# Fitting a minibinder to a PRC-barrel surface

This site on a PRC-barrel domain-containing protein from Bacillota mixes greasy side chains with tyrosine hydroxyls, lysines and exposed backbone. A binder has to cover the oily parts while compensating the polar groups for the water they lose. Our candidate is a 63-residue minibinder. Nothing here is measured: every structure and outcome is a computed prediction.

Target sequence: MKANILLNVAVVSQKNGRRHGLVKSLVVVNHVVQYLVISTGGLFSKAQIFKPENIIDVNYKRLIIASEKDIIKIEGKKVKTYLEEAFPLMDYPVVDKNGEAFGHIVNATIEDGSFIISEYEISRSFFDDIDHGFAIIPAAELDYRDQVLHYQKEMFDLRFEKQGTGIANKLLGAK

Starting binder: SKPDEFTQIIQFLVGDFEALAEANRTIANNRASGYDVDVDVEEDIDADGNEIIVITLRARRRQ

In silico complex, binder last:
């Protein structure tokens, strides 16, 4: 499934039958969606999380979790470790192997059940997005370190949504 | 117009994952924009007695 289908989906507990808010963010550790973040629309500033393992069912209207007790908060003493190991999926910046701006995440392909990310979709530039679509990058080619994502391959190795179509593909293929 | 160096302080309640996510993006965006970034994370208590996180971001333009 595409990661974006999980955003702004209502979270319902099977046990109490109540809605607990909308999914606002997906948190990634080691190329796995490890937490989903719920927001109640800003009335109370406290955001809450749950793990994918607590999901019973997902559809376009709602995400059902086993119990409202699966909704937890992070401990303050864990925040530094969290910043070092985890990142929010959407709009997260990517740099090249030289540390120069590469783009940002606009989507990902998630395996059902495991929530392992196989590929990221990266917006590189206005022209690339129009001409080729988003860059499609296997998760193994991105490395999270120093609190930023690093693309470790050559620019020639990039694959795009519209790969193999039109003039831009021929130009990129000519060395 | 970008400064050669700056310090930014980000504060939010413990358990505010949206604020934590935005702080993480802020650090990463500064690194992607050509800054070397040093990050200190401390726990504190606000004037109302709530537990907060204080992040001090120190950025210097990469050479």
């Amino acid at each position: 499934m595409k990661a974006n289908i999980l955003l702004n989906v209502a979270v319902v507990s099977q046990k109490n039958g109540r809605r607990h808010g909308l999914v606002k963010s997906l948190v990634v550790v080691n190329h796995v969606v490890q937490y989903l973040v719920i927001s109640t629309g800003g009335l109370f500033s406290k955001a809450q999380i749950f793990k994918p393992e607590n999901i019973i069912d997902v559809n376009y209207k709602r995400l059902i979790i086993a119990s409202e007790k699966d909704i937890i908060k992070i401990e303050g003493k864990k925040v530094k470790t969290y910043l070092e190991e985890a990142f929010p999926l959407m709009d997260y910046p990517v740099v090249d192997k030289n540390g120069e701006a590469f783009g940002h995440i606009v989507n990902a392909t998630i395996e059902d059940g495991s929530f392992i990310i196989s590929e990221y979709e990266i917006s590189r530039s206005f022209f690339d997005d129009i001409d080729h679509g988003f860059a499609i990058i296997p998760a193994a080619e991105l490395d999270y370190r120093d609190q930023v994502l690093h693309y470790q391959k050559e620019m020639f190795d990039l694959r795009f949504e519209k790969q193999g179509t039109g003039i831009a593909n021929k130009l990129l293929g000519a060395k | 117009s970008k400064p050669d160096e700056f310090t930014q302080i980000i504060q939010f309640l413990v358990g505010d994952f949206e604020a934590l996510a935005e702080a993480n993006r802020t650090i990463a965006n500064n690194r992607a924009s050509g800054y070397d970034v040093d990050v200190d994370v401390e726990e504190d208590i606000d004037a109302d007695g709530n537990e907060i996180i204080v992040i001090t971001l120190r950025a210097r333009r990469r050479q």

At the start, the binder lays its helix across the site, from F17 near target V37 and Y82 to R31 at target D146. Its strands meet the target around G76 and V79. Each variant is made from the parent, meaning the best design so far, and compared with it. Residues belong to the binder unless marked as the target's.

## The strands and the middle of the helix

Q: Does Q11→E give the target a stronger predicted partner than the parent?

A: No, a roughly equivalent one. Position 11, on the first strand, makes no steady target contact as either glutamine or glutamate, so the new charge has no evident partner. Q11 stays.

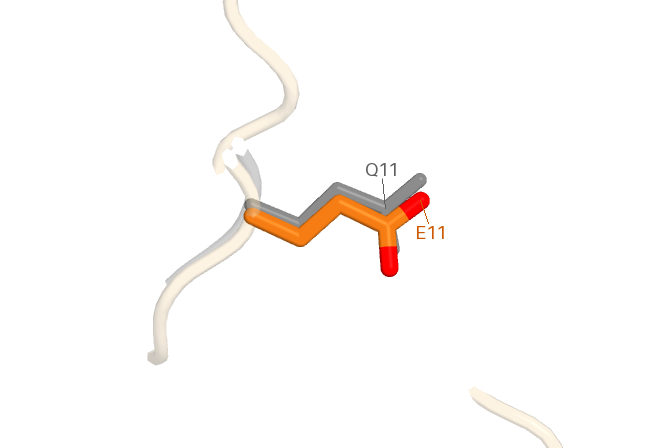
Q11→E, with no target residue near enough to draw; close-ups show old side chains in gray, new ones in orange and target residues in blue. Throughout, dashed lines are the polar contacts of just the one model drawn; a bond that most other predictions lack is treated as absent in the text.

Q: True or false: N24→Q costs the binder some predicted binding.

A: False; it gains binding, and this variant becomes the parent. In mid-helix, both amides rest against target L83 and Y92 and hydrogen-bond to the backbone of target A86. Glutamine trades asparagine's hydrogen bond to target Y92 for bonds to target Y82 and Y144. Its extra methylene plausibly brings those hydroxyls within reach.

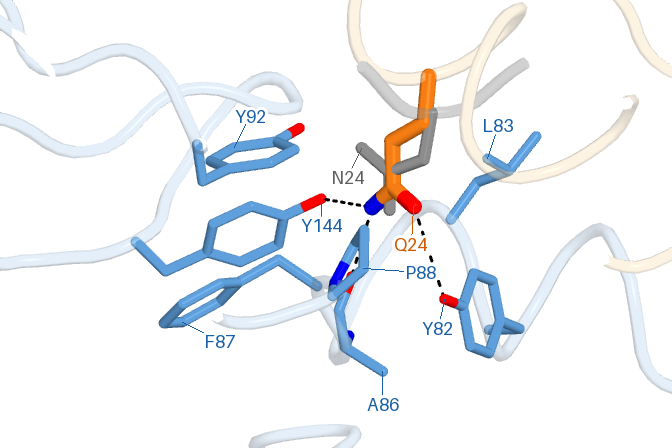
N24→Q among target Y82, L83, A86, Y92 and Y144.

Q: Would ordering I53→F be expected to give me a better binder?

A: No, a far worse one. On the third strand, both side chains touch target G76 and V79. Nearby, E43 loses contact with target G76, and contacts shift along the helix. The larger ring may nudge the binder out of position.

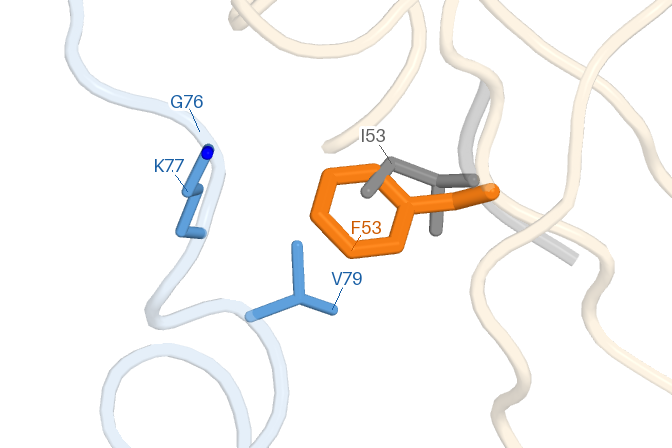
I53→F beside target G76, K77 and V79.

Q: Is predicted binding lower or higher after Q24→R?

A: Much lower. The variant cannot be placed reliably on the target, so there are no new contacts to read. Arginine's length and charge may be a poor fit where glutamine bonds to target Y82, A86 and Y144.

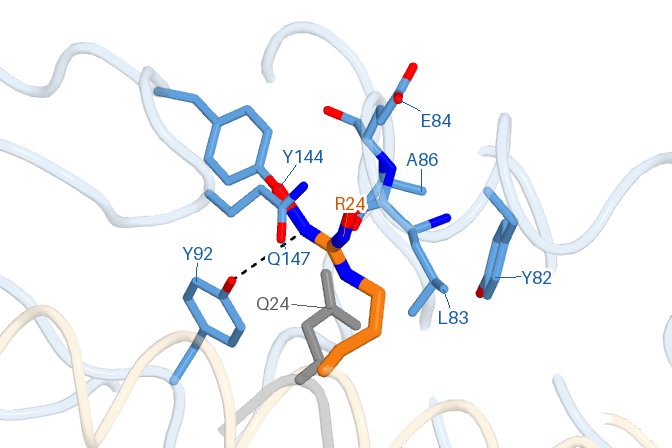
Q24→R with target Y82, L83, A86, Y92 and Y144.

## Around the rim

Q: Is R31→Q tolerated without loss of predicted affinity?

A: Yes, and it even improves, making this the parent. Late in the helix, glutamine keeps arginine's hydrogen bond to the backbone of target D146 and now leans on target V148. A shorter, neutral donor may sit more comfortably here, though the contacts are mixed: Q24 loses its bond to target Y144.

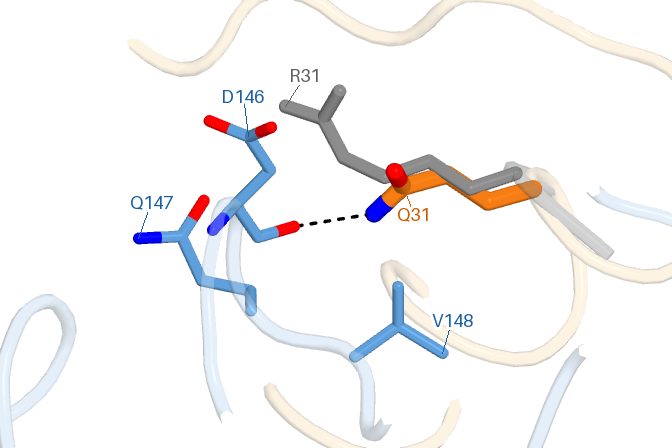
R31→Q beside target D146, Q147 and V148.

Q: Does V14→D make a stronger predicted partner for the target?

A: No, an equivalent one, and the parent keeps valine. This loop residue goes from touching target G76 to hydrogen-bonding with its backbone and forming a salt bridge with target K46. The cost of stripping water from the charges may cancel the gain.

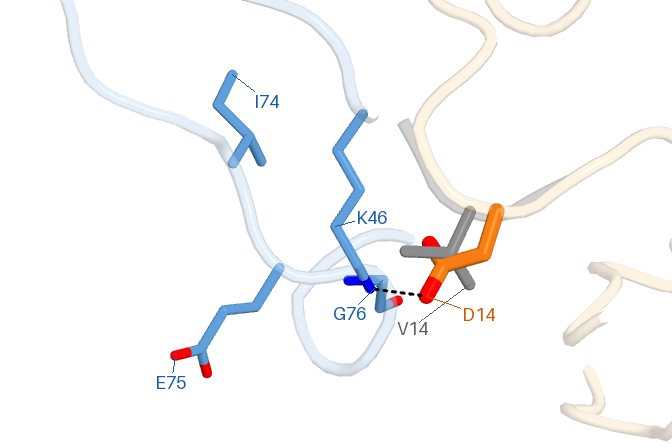
V14→D near target K46 and G76.

Q: True or false: E5→R sacrifices some predicted binding.

A: True, binding is lost, so E5 stays. Neither residue holds a steady target contact from this first-strand position, and the contacts leave the loss unexplained.

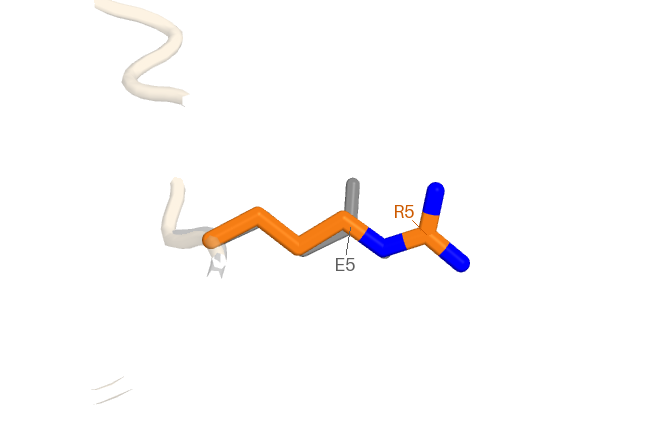
E5→R, with no target residue close enough to show.

## The helix face and its neighbors

Q: Would ordering V14→D, R25→F and I53→N together give me a better predicted binder?

A: Yes, a better one, and all three changes enter the parent. D14 again pairs with target K46. On the helix, F25 gives up arginine's bond to the backbone of target M90 and lies against target P88, D91, Y92 and P93. N53 keeps target V79 but lets go of target G76, while Q24 bonds to target Y82 and Y144 again.

Proline and tyrosine rings are good company for phenylalanine, which makes F25 an appealing explanation. Still, only V14→D has been tried alone, with little effect, so no single change can take the credit.

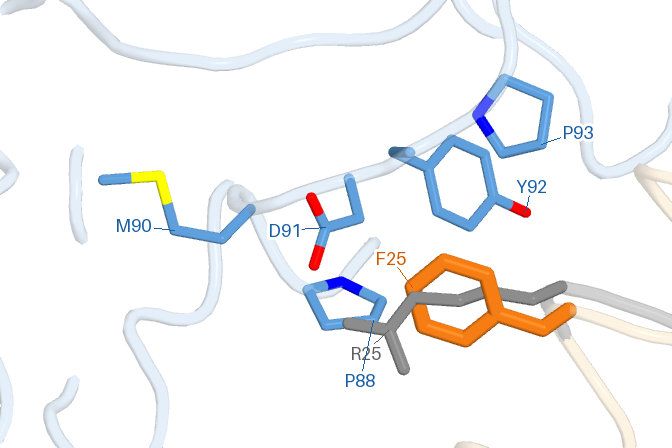
R25→F against target P88, M90, D91, Y92 and P93.

Q: Is modelled binding lower or higher after F25→M, N53→F and I55→V?

A: Far lower. Methionine keeps most of the ring's neighbors but misses target P88. F53 touches target G76 as well as V79, and V55, on the same strand, loses isoleucine's faint contact with target V79 and L83. The earlier I53→F result makes F53 a suspect, though the others may contribute.

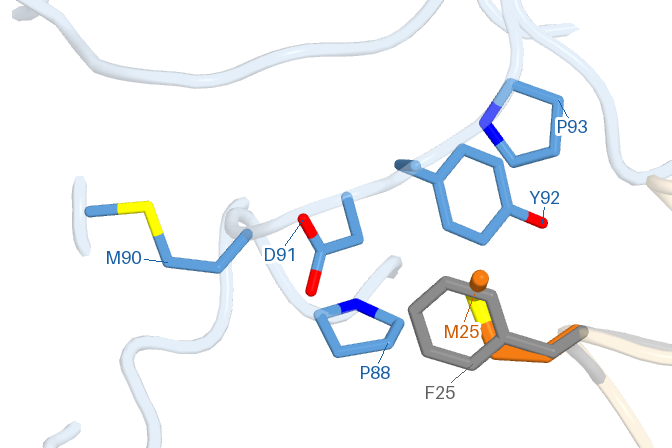
F25→M beside target P88, D91, Y92 and P93.

Q: Is L20→T tolerated without loss of computed affinity?

A: No, a great deal is lost. Leucine reaches from the helix to target V79, Y82 and L83, while threonine reaches only target Y82. The D14 salt bridge and Q24's bond to target Y82 also disappear. A short, polar side chain probably covers this oily patch poorly.

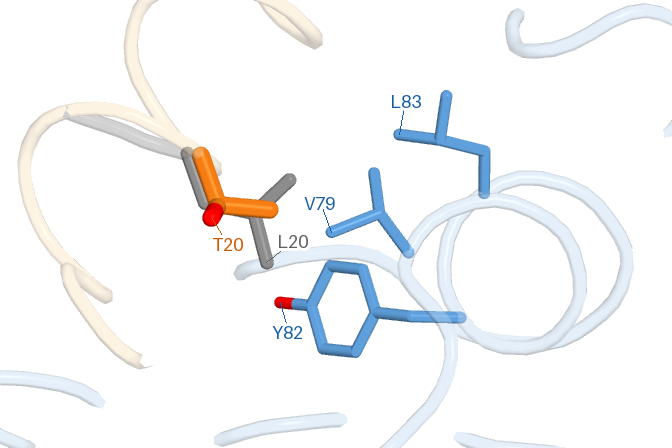
L20→T facing target V79, Y82 and L83.

Q: Do D14→S, L20→V and A28→L give the target a stronger predicted partner?

A: No, a much weaker one, with no trustworthy bound structure. Serine removes the charge that pairs with target K46, valine shortens position 20, and leucine adds bulk where the helix's A28 nestles against target Y92, P93 and V148. Any of these could matter.

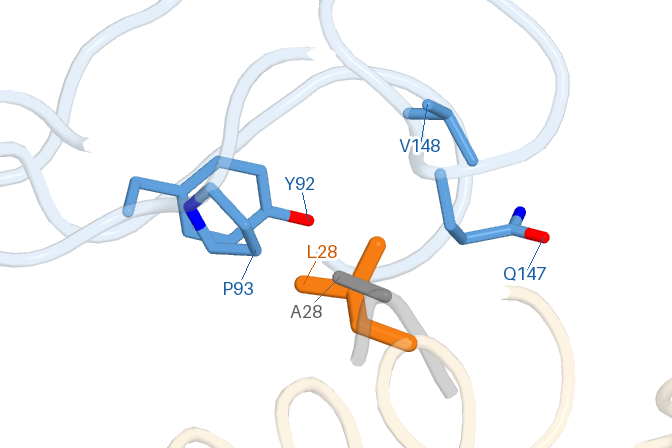
A28→L among target Y92, P93, Q147 and V148.

Q: True or false: combining F17→M, Q24→K and N53→T costs predicted binding.

A: True, and the loss is large. M17 keeps target V37 and Y82 but exchanges target S25 and V27 for target A47 and I74. K24 loses the bond to target Y82 while gaining bonds to target Q147 and the target L83 backbone. T53 still touches target V79, and the D14 salt bridge goes. Whichever change is responsible, new hydrogen bonds do not guarantee improvement.

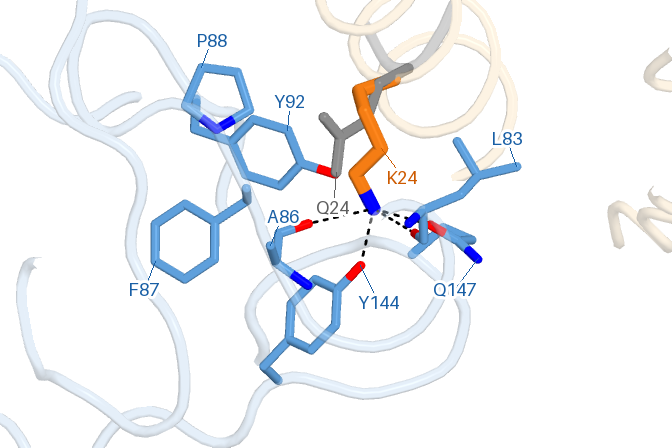
Q24→K with target L83, A86, Y92, Y144 and Q147.

Q: Should I expect a better binder if I order F12→Y, F17→D and L20→V?

A: No, the prediction is far worse. On the first strand, either ring at position 12 touches target V79. D17 abandons target S25, V27, V37 and Y82 for target A47 and I74, and V20 loses target L83. Reduced hydrophobic cover is a likely cause, and a new salt bridge from E18 to target K24 does not make up the loss.

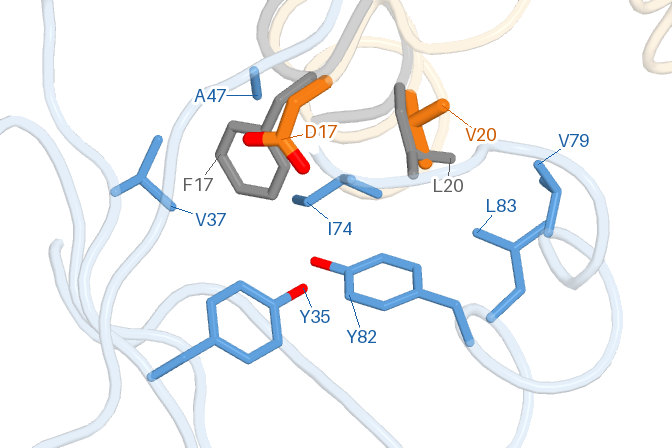
F17→D and L20→V near target V37, A47, I74, V79, Y82 and L83.

Q: Is predicted binding lower or higher with D14→E, F25→D and I55→Y?

A: Much lower, and the binder's placement is uncertain. Aspartate at 25 would replace a well-packed ring with a negative charge near target D91. That looks unfavorable, but the longer acid at 14 and the bulkier residue at 55 cannot be ruled out.

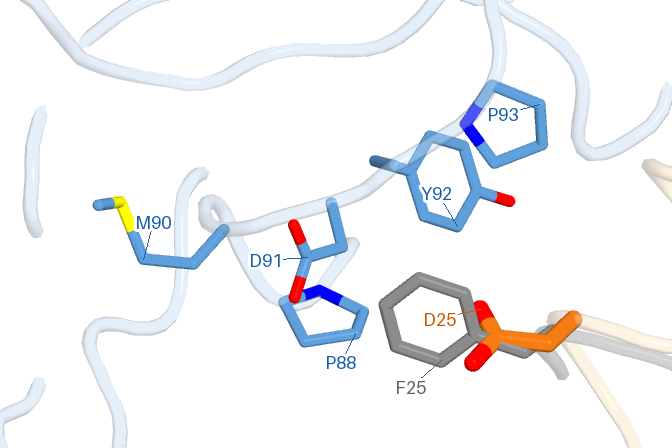
F25→D beside target P88, D91, Y92 and P93.

Q: Are Q24→E, I27→M and A28→M tolerated with predicted affinity intact?

A: No, it drops sharply, and no dependable complex emerges. Glutamate lacks the amide donor that glutamine can offer the backbone of target A86. The methionines lengthen position 27, beside target Q147, and position 28, beside target Y92 and P93. Lost hydrogen bonding and crowding are both plausible.

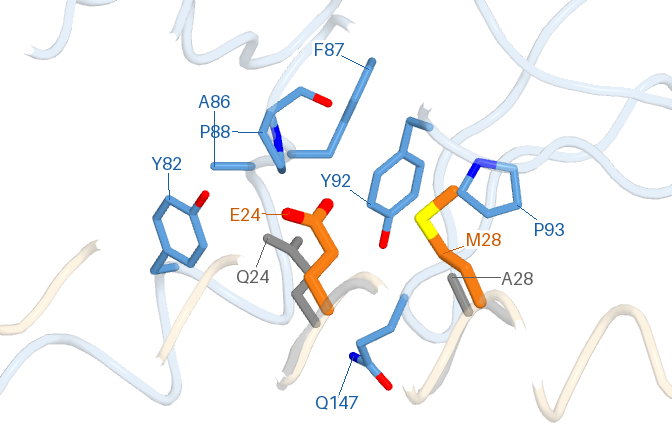
Q24→E and A28→M, laid onto the parent's pose, with target Y82, A86, Y92, P93 and Q147.

Q: Does L20→R make a stronger predicted partner than the parent?

A: No, a weaker one. Like threonine, arginine keeps target Y82 and loses target V79 and L83. Its hydrocarbon stem may explain the milder penalty, but length apparently cannot replace leucine's nonpolar tip.

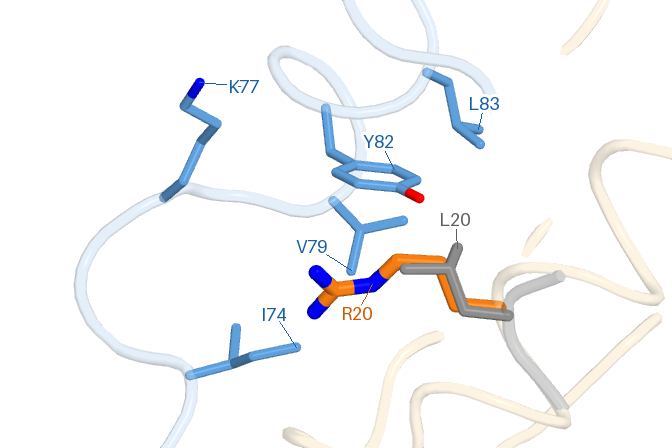
L20→R near target V79, Y82 and L83.

Q: True or false: A32→M gives up some predicted binding.

A: False; binding is about the same, and the parent keeps alanine. Toward the helix's end, alanine touches target A101, and methionine adds target P93 and V95. There seems to be room here, though pinning down a flexible side chain may offset the extra contact.

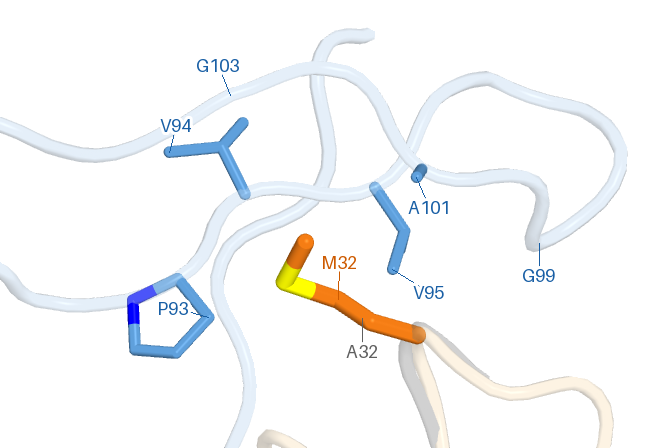
A32→M beside target P93, V95 and A101.

Q: Would ordering Q24→F get me a better predicted binder?

A: No, a far worse one. The ring contacts target Y82, L83, A86, F87, P88 and Y92, and the residue's backbone bonds to target Y92. However, glutamine's side-chain hydrogen bonds are gone, and both F17 and L20 lose target Y82. This pocket appears to need well-placed polar atoms more than bulk.

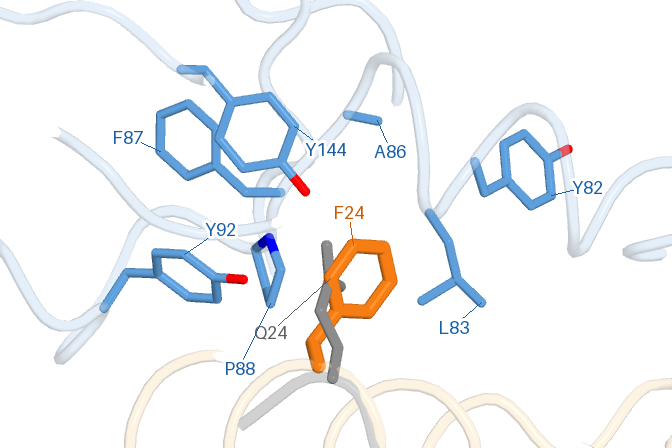
Q24→F among target Y82, L83, A86, F87, Y92 and Y144.

## The whole interface

The best design carries V14→D, N24→Q, R25→F, R31→Q and I53→N. It is predicted to bind far better than the start, and its interface is modelled with confidence.

Final sequence: SKPDEFTQIIQFLDGDFEALAEAQFTIANNQASGYDVDVDVEEDIDADGNEINVITLRARRRQ

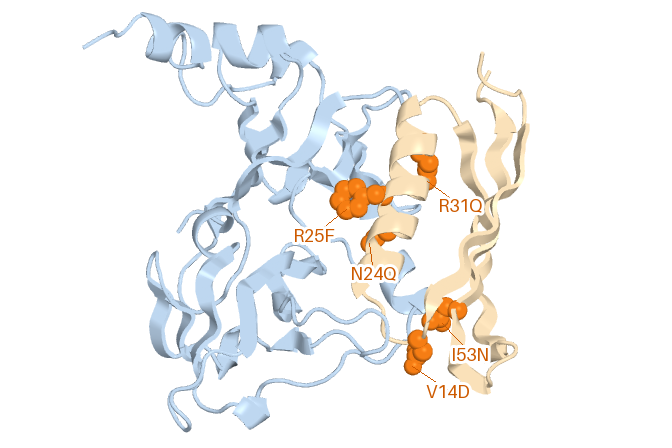
The final complex, with the target in pale blue, the binder in pale orange and side chains that differ from the start as orange spheres.

The predictions favor a helix with hydrophobic side chains around a neutral amide. The clearest preferences are leucine at 20, covering target V79, Y82 and L83, and glutamine at 24, bonding to target Y82, Y144 and the backbone of target A86. Glutamine is also preferred over arginine at 31, by the backbone of target D146.

Support for phenylalanine at 17, against target V27 and V37, and at 25, against target P88 and P93, comes only from combined changes. The same holds for a small residue at 28 and asparagine at 53. Aspartate at 14 supplies a salt bridge, but no clear predicted gain alone.

The predictions argue against polar or charged residues at 20, charged or aromatic ones at 24, phenylalanine at 53 and, for unclear reasons, arginine at 5. More tentatively, they discourage acids at 17 and 25 and bulk at 28.